The target is a Bacillales protein annotated as DNA mismatch repair protein MutT, and the sequence used here may be one domain of it. The binding site centres on a helix that mixes hydrophobic and charged side chains, with an acidic loop on one side and a strand nearby.

Target sequence: MLKYTLCFIRKGSKLLLLNRTKSPNMGLWNGVGGKIEENETPIEGILREAWEETGIALDTVIHAGNVTWKSDQANSGMYLFLADLPEGVETQTPLSTREGILEWKEIDWILHPDNKGIVDNIPIYLAKILNGQIDLEYKFTYKEDIMVRYEIVKLDNQKDLVKI

The starting design is a 65-residue minibinder: MEALNELLLRLYAAEVEGMSEEELYELARRRVERIVRRHGDVSRREQRRLMRSFMRVYRAMARRR

Here is the predicted structure of the unmutated complex.
């Protein structure tokens, strides 16, 4: 069971990002999400977190893969989700919230190779999940808060490693 | 990517397997009640939106068994 959820809420060519005021990743743009609570499934967790952080009650959500990491401090991971902005919902941005600043960001801006304003692992997975590759796990290794390597595997391959 | 979504929904459907509509509603009600207790300032309109959100997801999960 991974400990966290992360969701990218989409409106056309934009994703709703949160620039958090607290560590980890303070001052960087990321999706919405957080820690899965006791007796809560990952999907229930992201429905709650999306509402808590944005006021949006999602009506669709897709599990789009997993991210796991090893670091000097801990091994952990998160379930990745995609969602569409529900019909008729207006979210004016930028919006200051208790968690940080919400803003609709162009996907082209997010994925620009010179972008230093997003969480560092986003460029590894985001384009793939937006393009429909939603069956992958992205395994990162960090040393001193620096990504030193990563590996991409299929979600189902961890149980079925040996097939033909 | 409907086939992949169906597989992932079936994986989560085990958590609501065999639940009736009434049982799904009770599950959703407990989740919304927990949010209300935490925040204390959730309007009736927001509570209804949250109920619809959880129920829509649970029904999708239950249809995949």
């Amino acid at each position: 069971m991974l400990k966290y959820t992360l969701c990218f809420i989409r409106k056309g060519s934009k994703l709703l990002l949160l620039n958090r005021t607290k560590s980890p990743n303070m001052g960087l743009w990321n999706g919405v999400g957080g820690k899965i609570e006791e007796n809560e499934t990952p999907i229930e967790g992201i429905l709650r977190e999306a509402w808590e952080e944005t006021g949006i009650a999602l009506d669709t959500v897709i599990h789009a893969g997993n991210v796991t990491w090893k670091s000097d401090q801990a091994n952990s991971g998160m379930y990745l989700f995609l969602a569409d902005l529900p019909e008729g919902v207006e979210t004016q941005t930028p919006l200051s919230t208790r968690e940080g600043i919400l803003e609709w960001k162009e996907i082209d801006w997010i994925l620009h190779p010179d972008n230093k304003g997003i969480v560092d692992n986003i460029p590894i997975y985001l384009a793939k999940i937006l393009n429909g590759q939603i069956d992958l796990e992205y395994k990162f290794t960090y040393k001193e808060d620096i990504m030193v390597r990563y590996e991409i595997v299929k979600l189902d391959n961890q149980k079925d490693l040996v097939k033909i | 990517m409907e086939a992949l979504n169906e597989l992932l929904l079936r994986l989560y459907a085990a958590e609501v397997e065999g639940m009736s509509e009434e049982e799904l509603y009770e599950l959703a009600r407990r989740r919304v009640e927990r949010i209300v207790r935490r925040h204390g300032d959730v309007s009736r309109r927001e509570q209804r939106r949250l109920m619809r959100s959880f129920m829509r997801v649970y029904r999708a999960m239950a249809r995949r068994r």

Every structure and every effect on binding described here is predicted by computation, not measured.

At the start, binder residues I35, H39, V42, E46 and L50 gather around the target's W51, while binder R31, F54 and Y58 meet the target's E44. Binder R34 and R38 form salt bridges with target E37, and the binder's first helix lies against target T41, P42, I43 and H63. Each variant is made from the best design so far, called the reference, and is compared with it. Edited positions always belong to the binder.

With R49->Y, in the third helix, the modelled interface deteriorates sharply. The arginine only grazes target A57, yet the tyrosine variant cannot be placed on the target with confidence. So faint a contact does not explain so large a loss, and the starting design remains the reference.

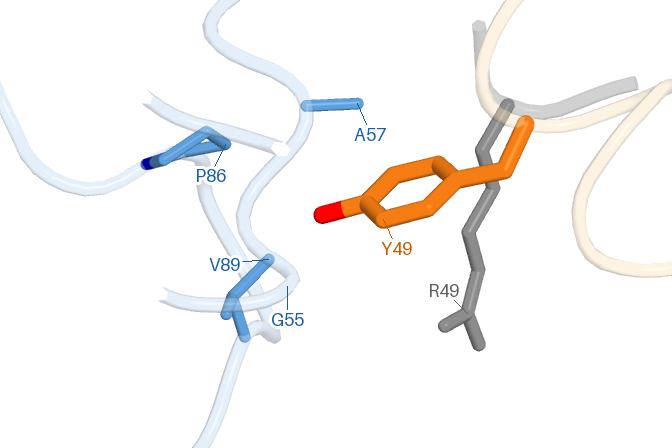
R49->Y near target G55, A57, P86 and V89, with the old side chain in gray, the new one in orange and target residues in blue. Dashes in these pictures mark polar contacts in a single prediction; a bond that most other predictions lack is treated as absent in the text.

The modelled interface deteriorates with R34->H, in the second helix. Arginine forms a salt bridge with target E37 and a hydrogen bond to the backbone of target E38, whereas histidine offers only a hydrogen bond to E37. The binder shifts, bringing its L4 against target I62. Histidine, shorter and mostly neutral, is probably a poorer partner for this acidic loop, and R34 stays.

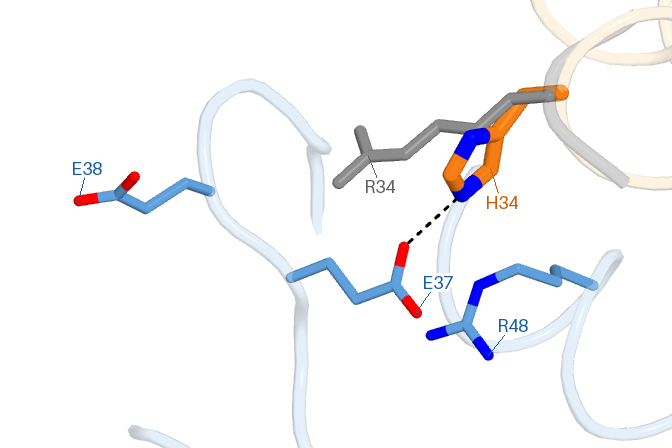
R34->H, shown with target E37, E38 and R48.

Y58->E, in the third helix, makes the modelled interface deteriorate severely. The tyrosine rests against target E44 and hydrogen-bonds to it, and with glutamate no reliable binding arrangement emerges. A likely reason is that the edit removes the ring and its hydrogen-bond donor while setting one negative charge beside another. The tyrosine is kept.

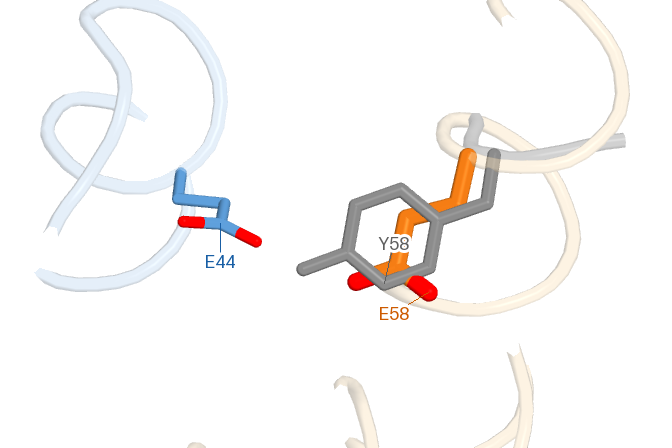
Y58->E beside target E44.

Under R49->M the modelled interface deteriorates. Methionine brushes target A57, as arginine does, and just reaches target V89, while the binder moves on the site. Both replacements tried here remove a positive charge, so arginine may matter through its attraction to a generally acidic surface. It stays in the reference.

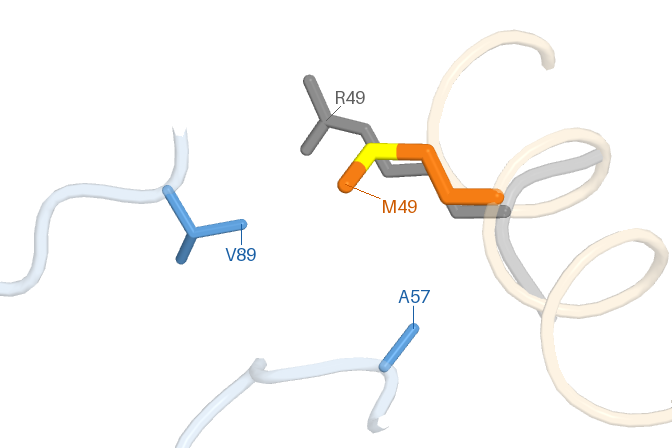
R49->M with target A57 and V89.

For N5->Y, in the loop before the first helix, the modelled interface also deteriorates. The asparagine makes only glancing contact with target I62 and I134, and the variant's placement is uncertain. A bulky ring may be hard to accommodate in this loop, although the contacts cannot confirm that. The edit is dropped.

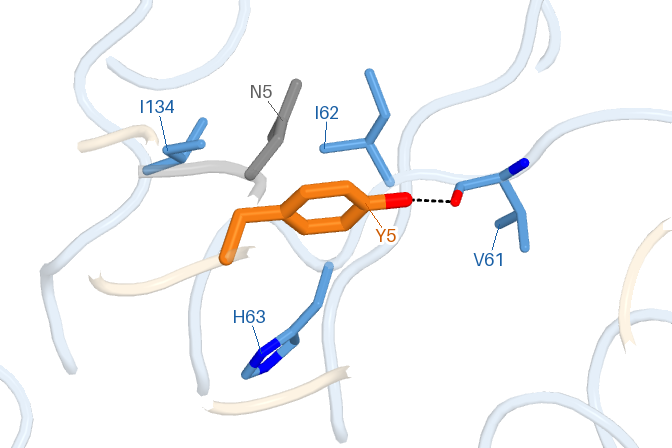
N5->Y near target V61, I62, H63 and I134.

With F54->Y, in the third helix, the modelled interface improves. Both rings lie against target E44 and L47, so the visible changes are elsewhere. Binder N5 settles against target H63, binder R56 hydrogen-bonds to the backbone of target D59, and binder V57 reaches target I43, while binder R31 loses its packing against E44. The added hydroxyl plausibly suits this partly polar spot, though it shows no hydrogen bond of its own to the target. This variant becomes the reference.

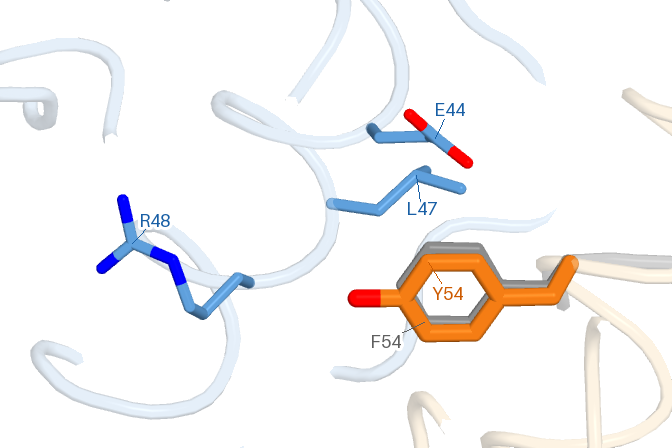
F54->Y with target E44, L47 and R48.

I35->V, in the second helix, causes the modelled interface to deteriorate sharply. Isoleucine sits against target R48 and W51, and with valine the binder has no dependable position. Valine is just one carbon smaller, which suggests that the fit beside the tryptophan depends on filling this space closely. I35 is retained.

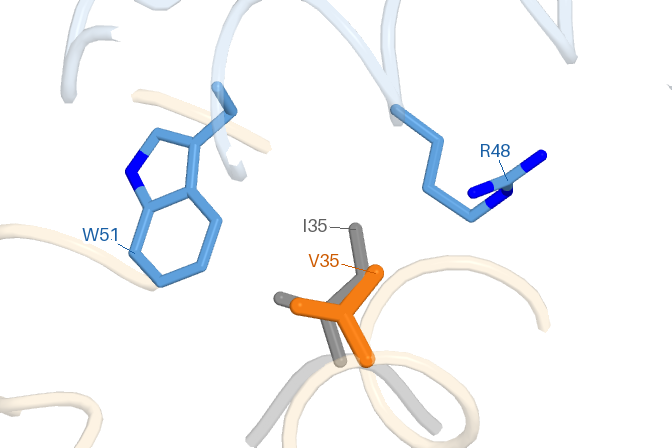
I35->V beside target R48 and W51.

The modelled interface deteriorates with A3->I, in the binder's N-terminal strand. Alanine lightly touches target I62, but isoleucine finds no lasting contact, so the extra hydrophobic bulk appears to buy nothing. Binder R31 regains its packing against target E44, which does not rescue the variant, and the reference is unchanged.

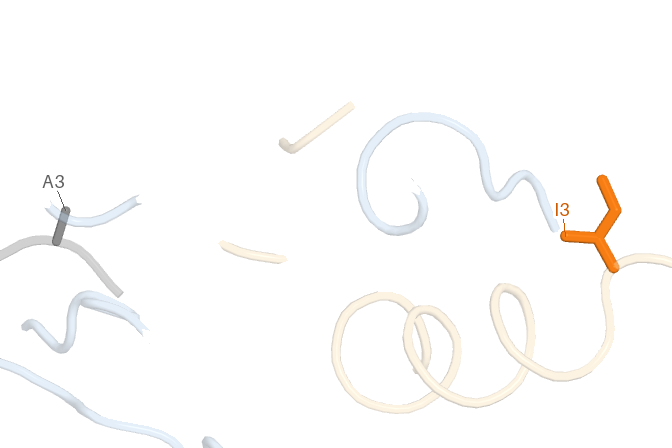
A3->I, with the old binder laid onto the new pose and no target residue close enough to draw.

After L9->F, in the first helix, the modelled interface deteriorates as well. Leucine skims target I43, while phenylalanine holds no consistent contact. Binder L4 gains target L155, but binder R56 loses its hydrogen bond to the backbone of target D59. The larger ring may disturb how the binder sits without adding any grip, and it is not kept.

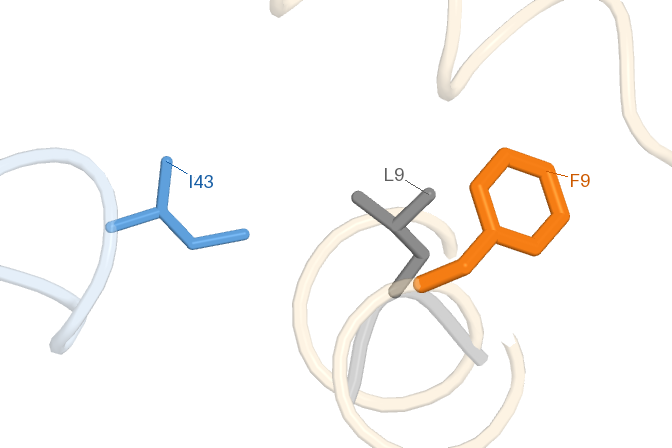
L9->F near target I43.

N5->L makes the modelled interface deteriorate severely. In the current reference, the asparagine lies against target H63 and hydrogen-bonds to its backbone. Leucine is similar in size but its side chain cannot form that bond, which may be why the variant lacks a trustworthy pose. N5 stays.

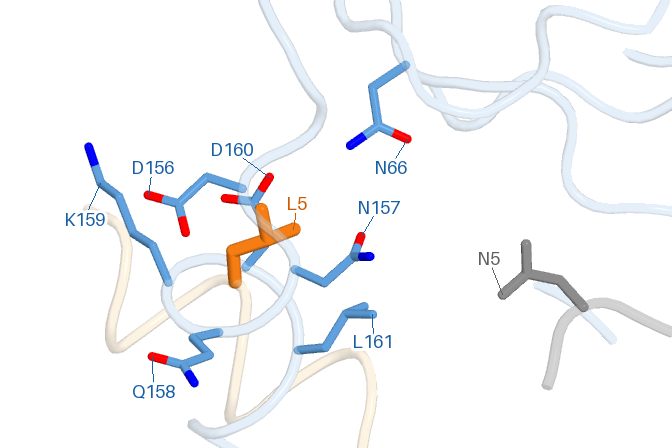
N5->L, with the variant laid onto the earlier design's pose, near target N66 and the stretch from D156 to L161.

With N5->H the modelled interface deteriorates. Histidine leans on target I62 in place of asparagine's contacts with H63, and binder L50 loses touch with target A57. Polarity alone seems insufficient here, and the size and shape of the small amide probably matter too. The reference stands.

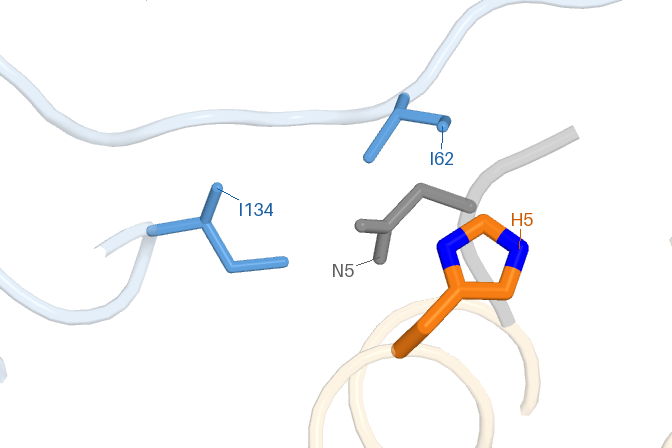
N5->H near target I62 and I134, with the old binder laid onto the new pose.

The modelled interface deteriorates greatly with V42->Y, in the loop between the second and third helices. Valine belongs to the cluster around target W51, and the tyrosine variant cannot be positioned reliably. The ring may be too large for this corner. Together with the result at binder position 35, this suggests that the cluster is sensitive to side-chain volume, and valine remains.

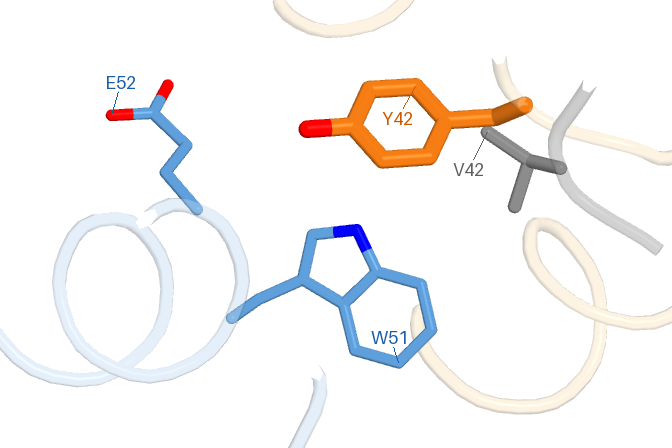
V42->Y beside target W51 and E52.

Under R34->Q the modelled interface deteriorates. The salt bridge with target E37 disappears, and glutamine makes no stable contact in its place. As with histidine, a polar side chain apparently cannot stand in for arginine's reach and positive charge, so the edit is discarded.

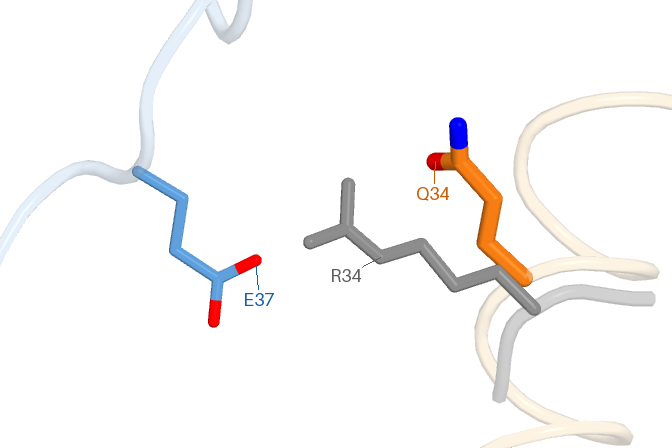
R34->Q with target E37.

With E2->I, in the N-terminal strand, the modelled interface improves. The glutamate sits close to target D84, another negative charge, whereas isoleucine nestles against I164 at the target's C-terminus. The binder shifts, and its R56 gives up the hydrogen bond to the backbone of target D59. Relief of repulsion and the new hydrophobic contact could both contribute, and this edit cannot separate them. The new reference carries E2->I + F54->Y.

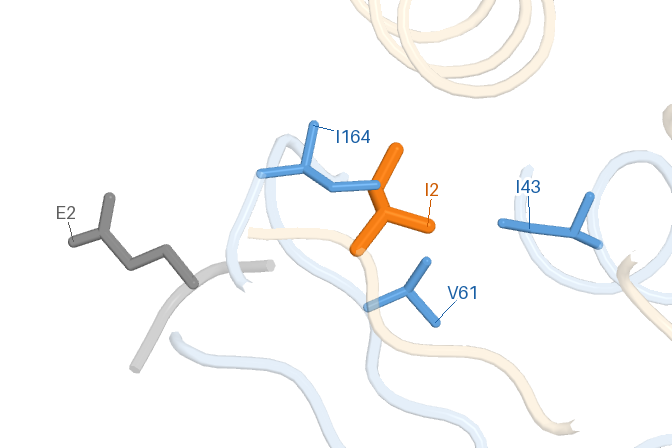
E2->I near target I43, V61 and I164, with the old binder laid onto the new pose.

Made on this reference, A3->I leaves the modelled interface about the same. Either residue forms backbone hydrogen bonds with target V61 and H63 and lies against target I62. Isoleucine also reaches target K163, and new backbone bonds join binder I2 to target I164 and binder L4 to target V162. The added contacts bring no clear net gain, so alanine stays.

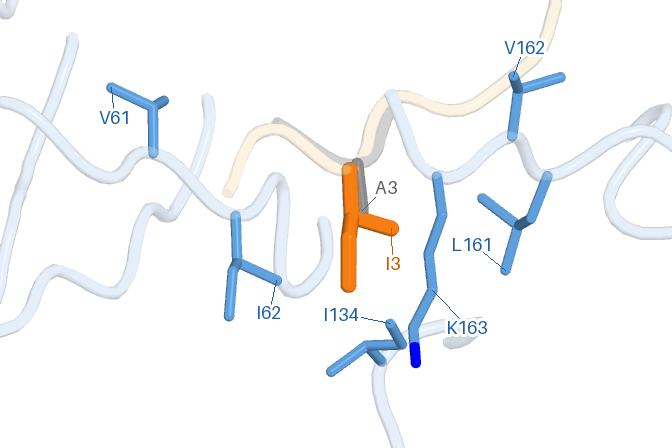
A3->I among target V61, I62, I134, L161, V162 and K163.

When N5->L is made in this background, the modelled interface deteriorates sharply. Asparagine hydrogen-bonds to target H63 and sits against H63 and Q158, while leucine meets target L155 instead. The binder moves, and its L8 loses contact with target F81. Every replacement tried at position 5 fares worse, consistent with a small polar side chain helping to seat this loop. Asparagine is retained.

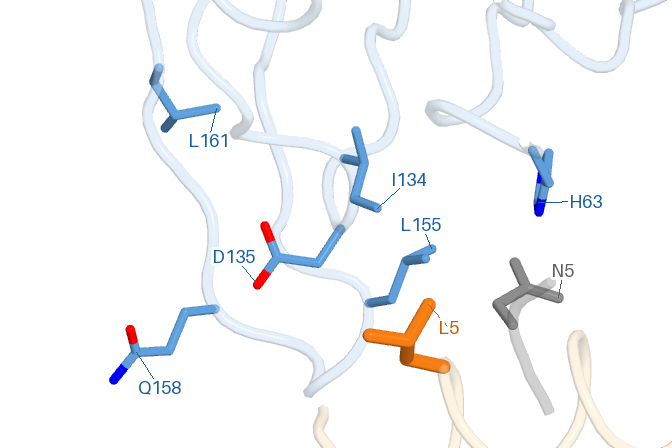
N5->L with target H63, I134, D135, L155, Q158 and L161.

Y12->M, in the first helix, makes the modelled interface improve greatly. Methionine keeps the tyrosine's contacts with target T41 and I43 and extends them to E44. Backbone hydrogen bonds also form between binder I2 and target I164, and between binder L4 and target V162. A slim, flexible side chain probably fits the start of the target helix better than a rigid ring. The backbone bonds alone are unlikely to explain the gain, since they also appear with A3->I to no clear benefit. The reference now carries E2->I + Y12->M + F54->Y.

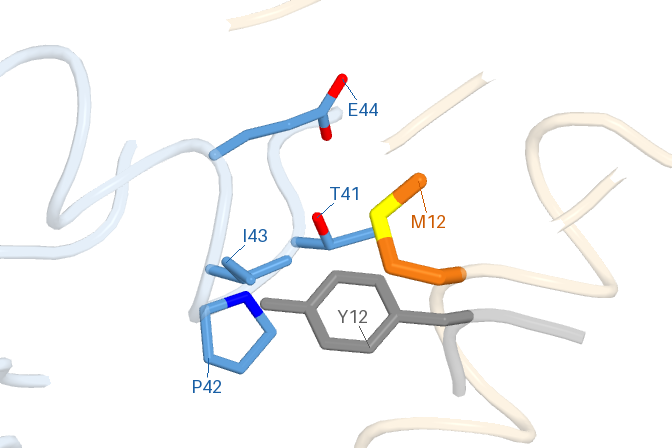
Y12->M beside target T41, P42, I43 and E44.

With A3->I made on the methionine-bearing reference, the modelled interface deteriorates severely. Alanine is now tucked against target I62, L161 and K163, with backbone bonds to target V61 and H63. Isoleucine keeps only the bond to V61 and contacts target I43 instead. Binder M1 loses target I62 and K163, and binder R34 loses its salt bridge with target E37. The surroundings may now be too snug for a branched residue, so alanine is kept. The differing results of this same edit show that an outcome on one reference need not transfer to another.

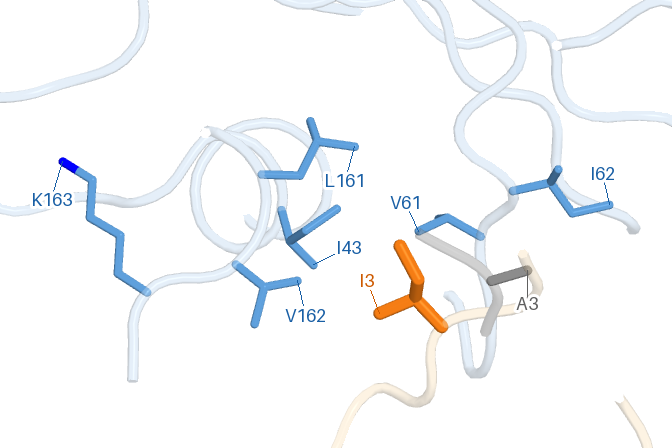
A3->I among target I43, V61, I62, L161, V162 and K163.

The modelled interface is essentially unchanged by E46->Q, in the third helix. Glutamate and glutamine both rest against target W51, which suggests that this contact relies on their shared shape more than on charge. The edit is not carried forward.

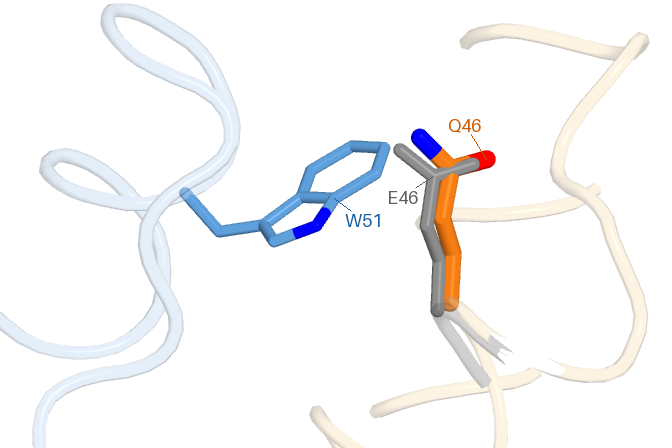
E46->Q beside target W51.

The best design overall is E2->I + Y12->M + F54->Y. Its modelled interface improves greatly on that of the starting design and is predicted with confidence.

Final sequence: MIALNELLLRLMAAEVEGMSEEELYELARRRVERIVRRHGDVSRREQRRLMRSYMRVYRAMARRR

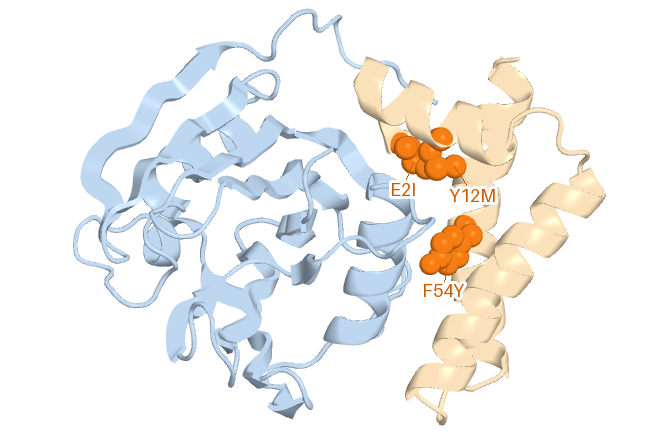
The whole final complex, with the target in pale blue, the binder in pale orange and the side chains that differ from the start as orange spheres.

Against this target, the predictions favor a binder that fits closely around target W51, using its own I35, H39, V42, E46 and L50. Isoleucine is preferred to the smaller valine at binder position 35, and valine to the bulky tyrosine at 42, while 46 accepts either glutamate or glutamine.

The target's acidic surface calls for positive charges and hydrogen-bond donors. Binder R31 pairs with target E44, binder R34 with target E37, and binder R38 with target E37 and E52. Arginine is also favored at binder position 49, despite little direct contact. Along the target helix, the preferred binder residues are a flexible methionine at 12 and tyrosines at 54 and 58, all of which reach target E44.

At the binder's N-terminus, the predictions favor an extended stretch whose backbone pairs with target V61 and H63 and with V162 and I164 of the target's tail. This stretch does best with a hydrophobic isoleucine at 2, a small alanine at 3 and asparagine at 5, followed by leucine rather than phenylalanine at 9. The predictions argue against acidic residues at binder positions 2 and 58, extra bulk at 3, 5, 9 and 42, a smaller side chain at 35, and loss of the arginines at 34 and 49.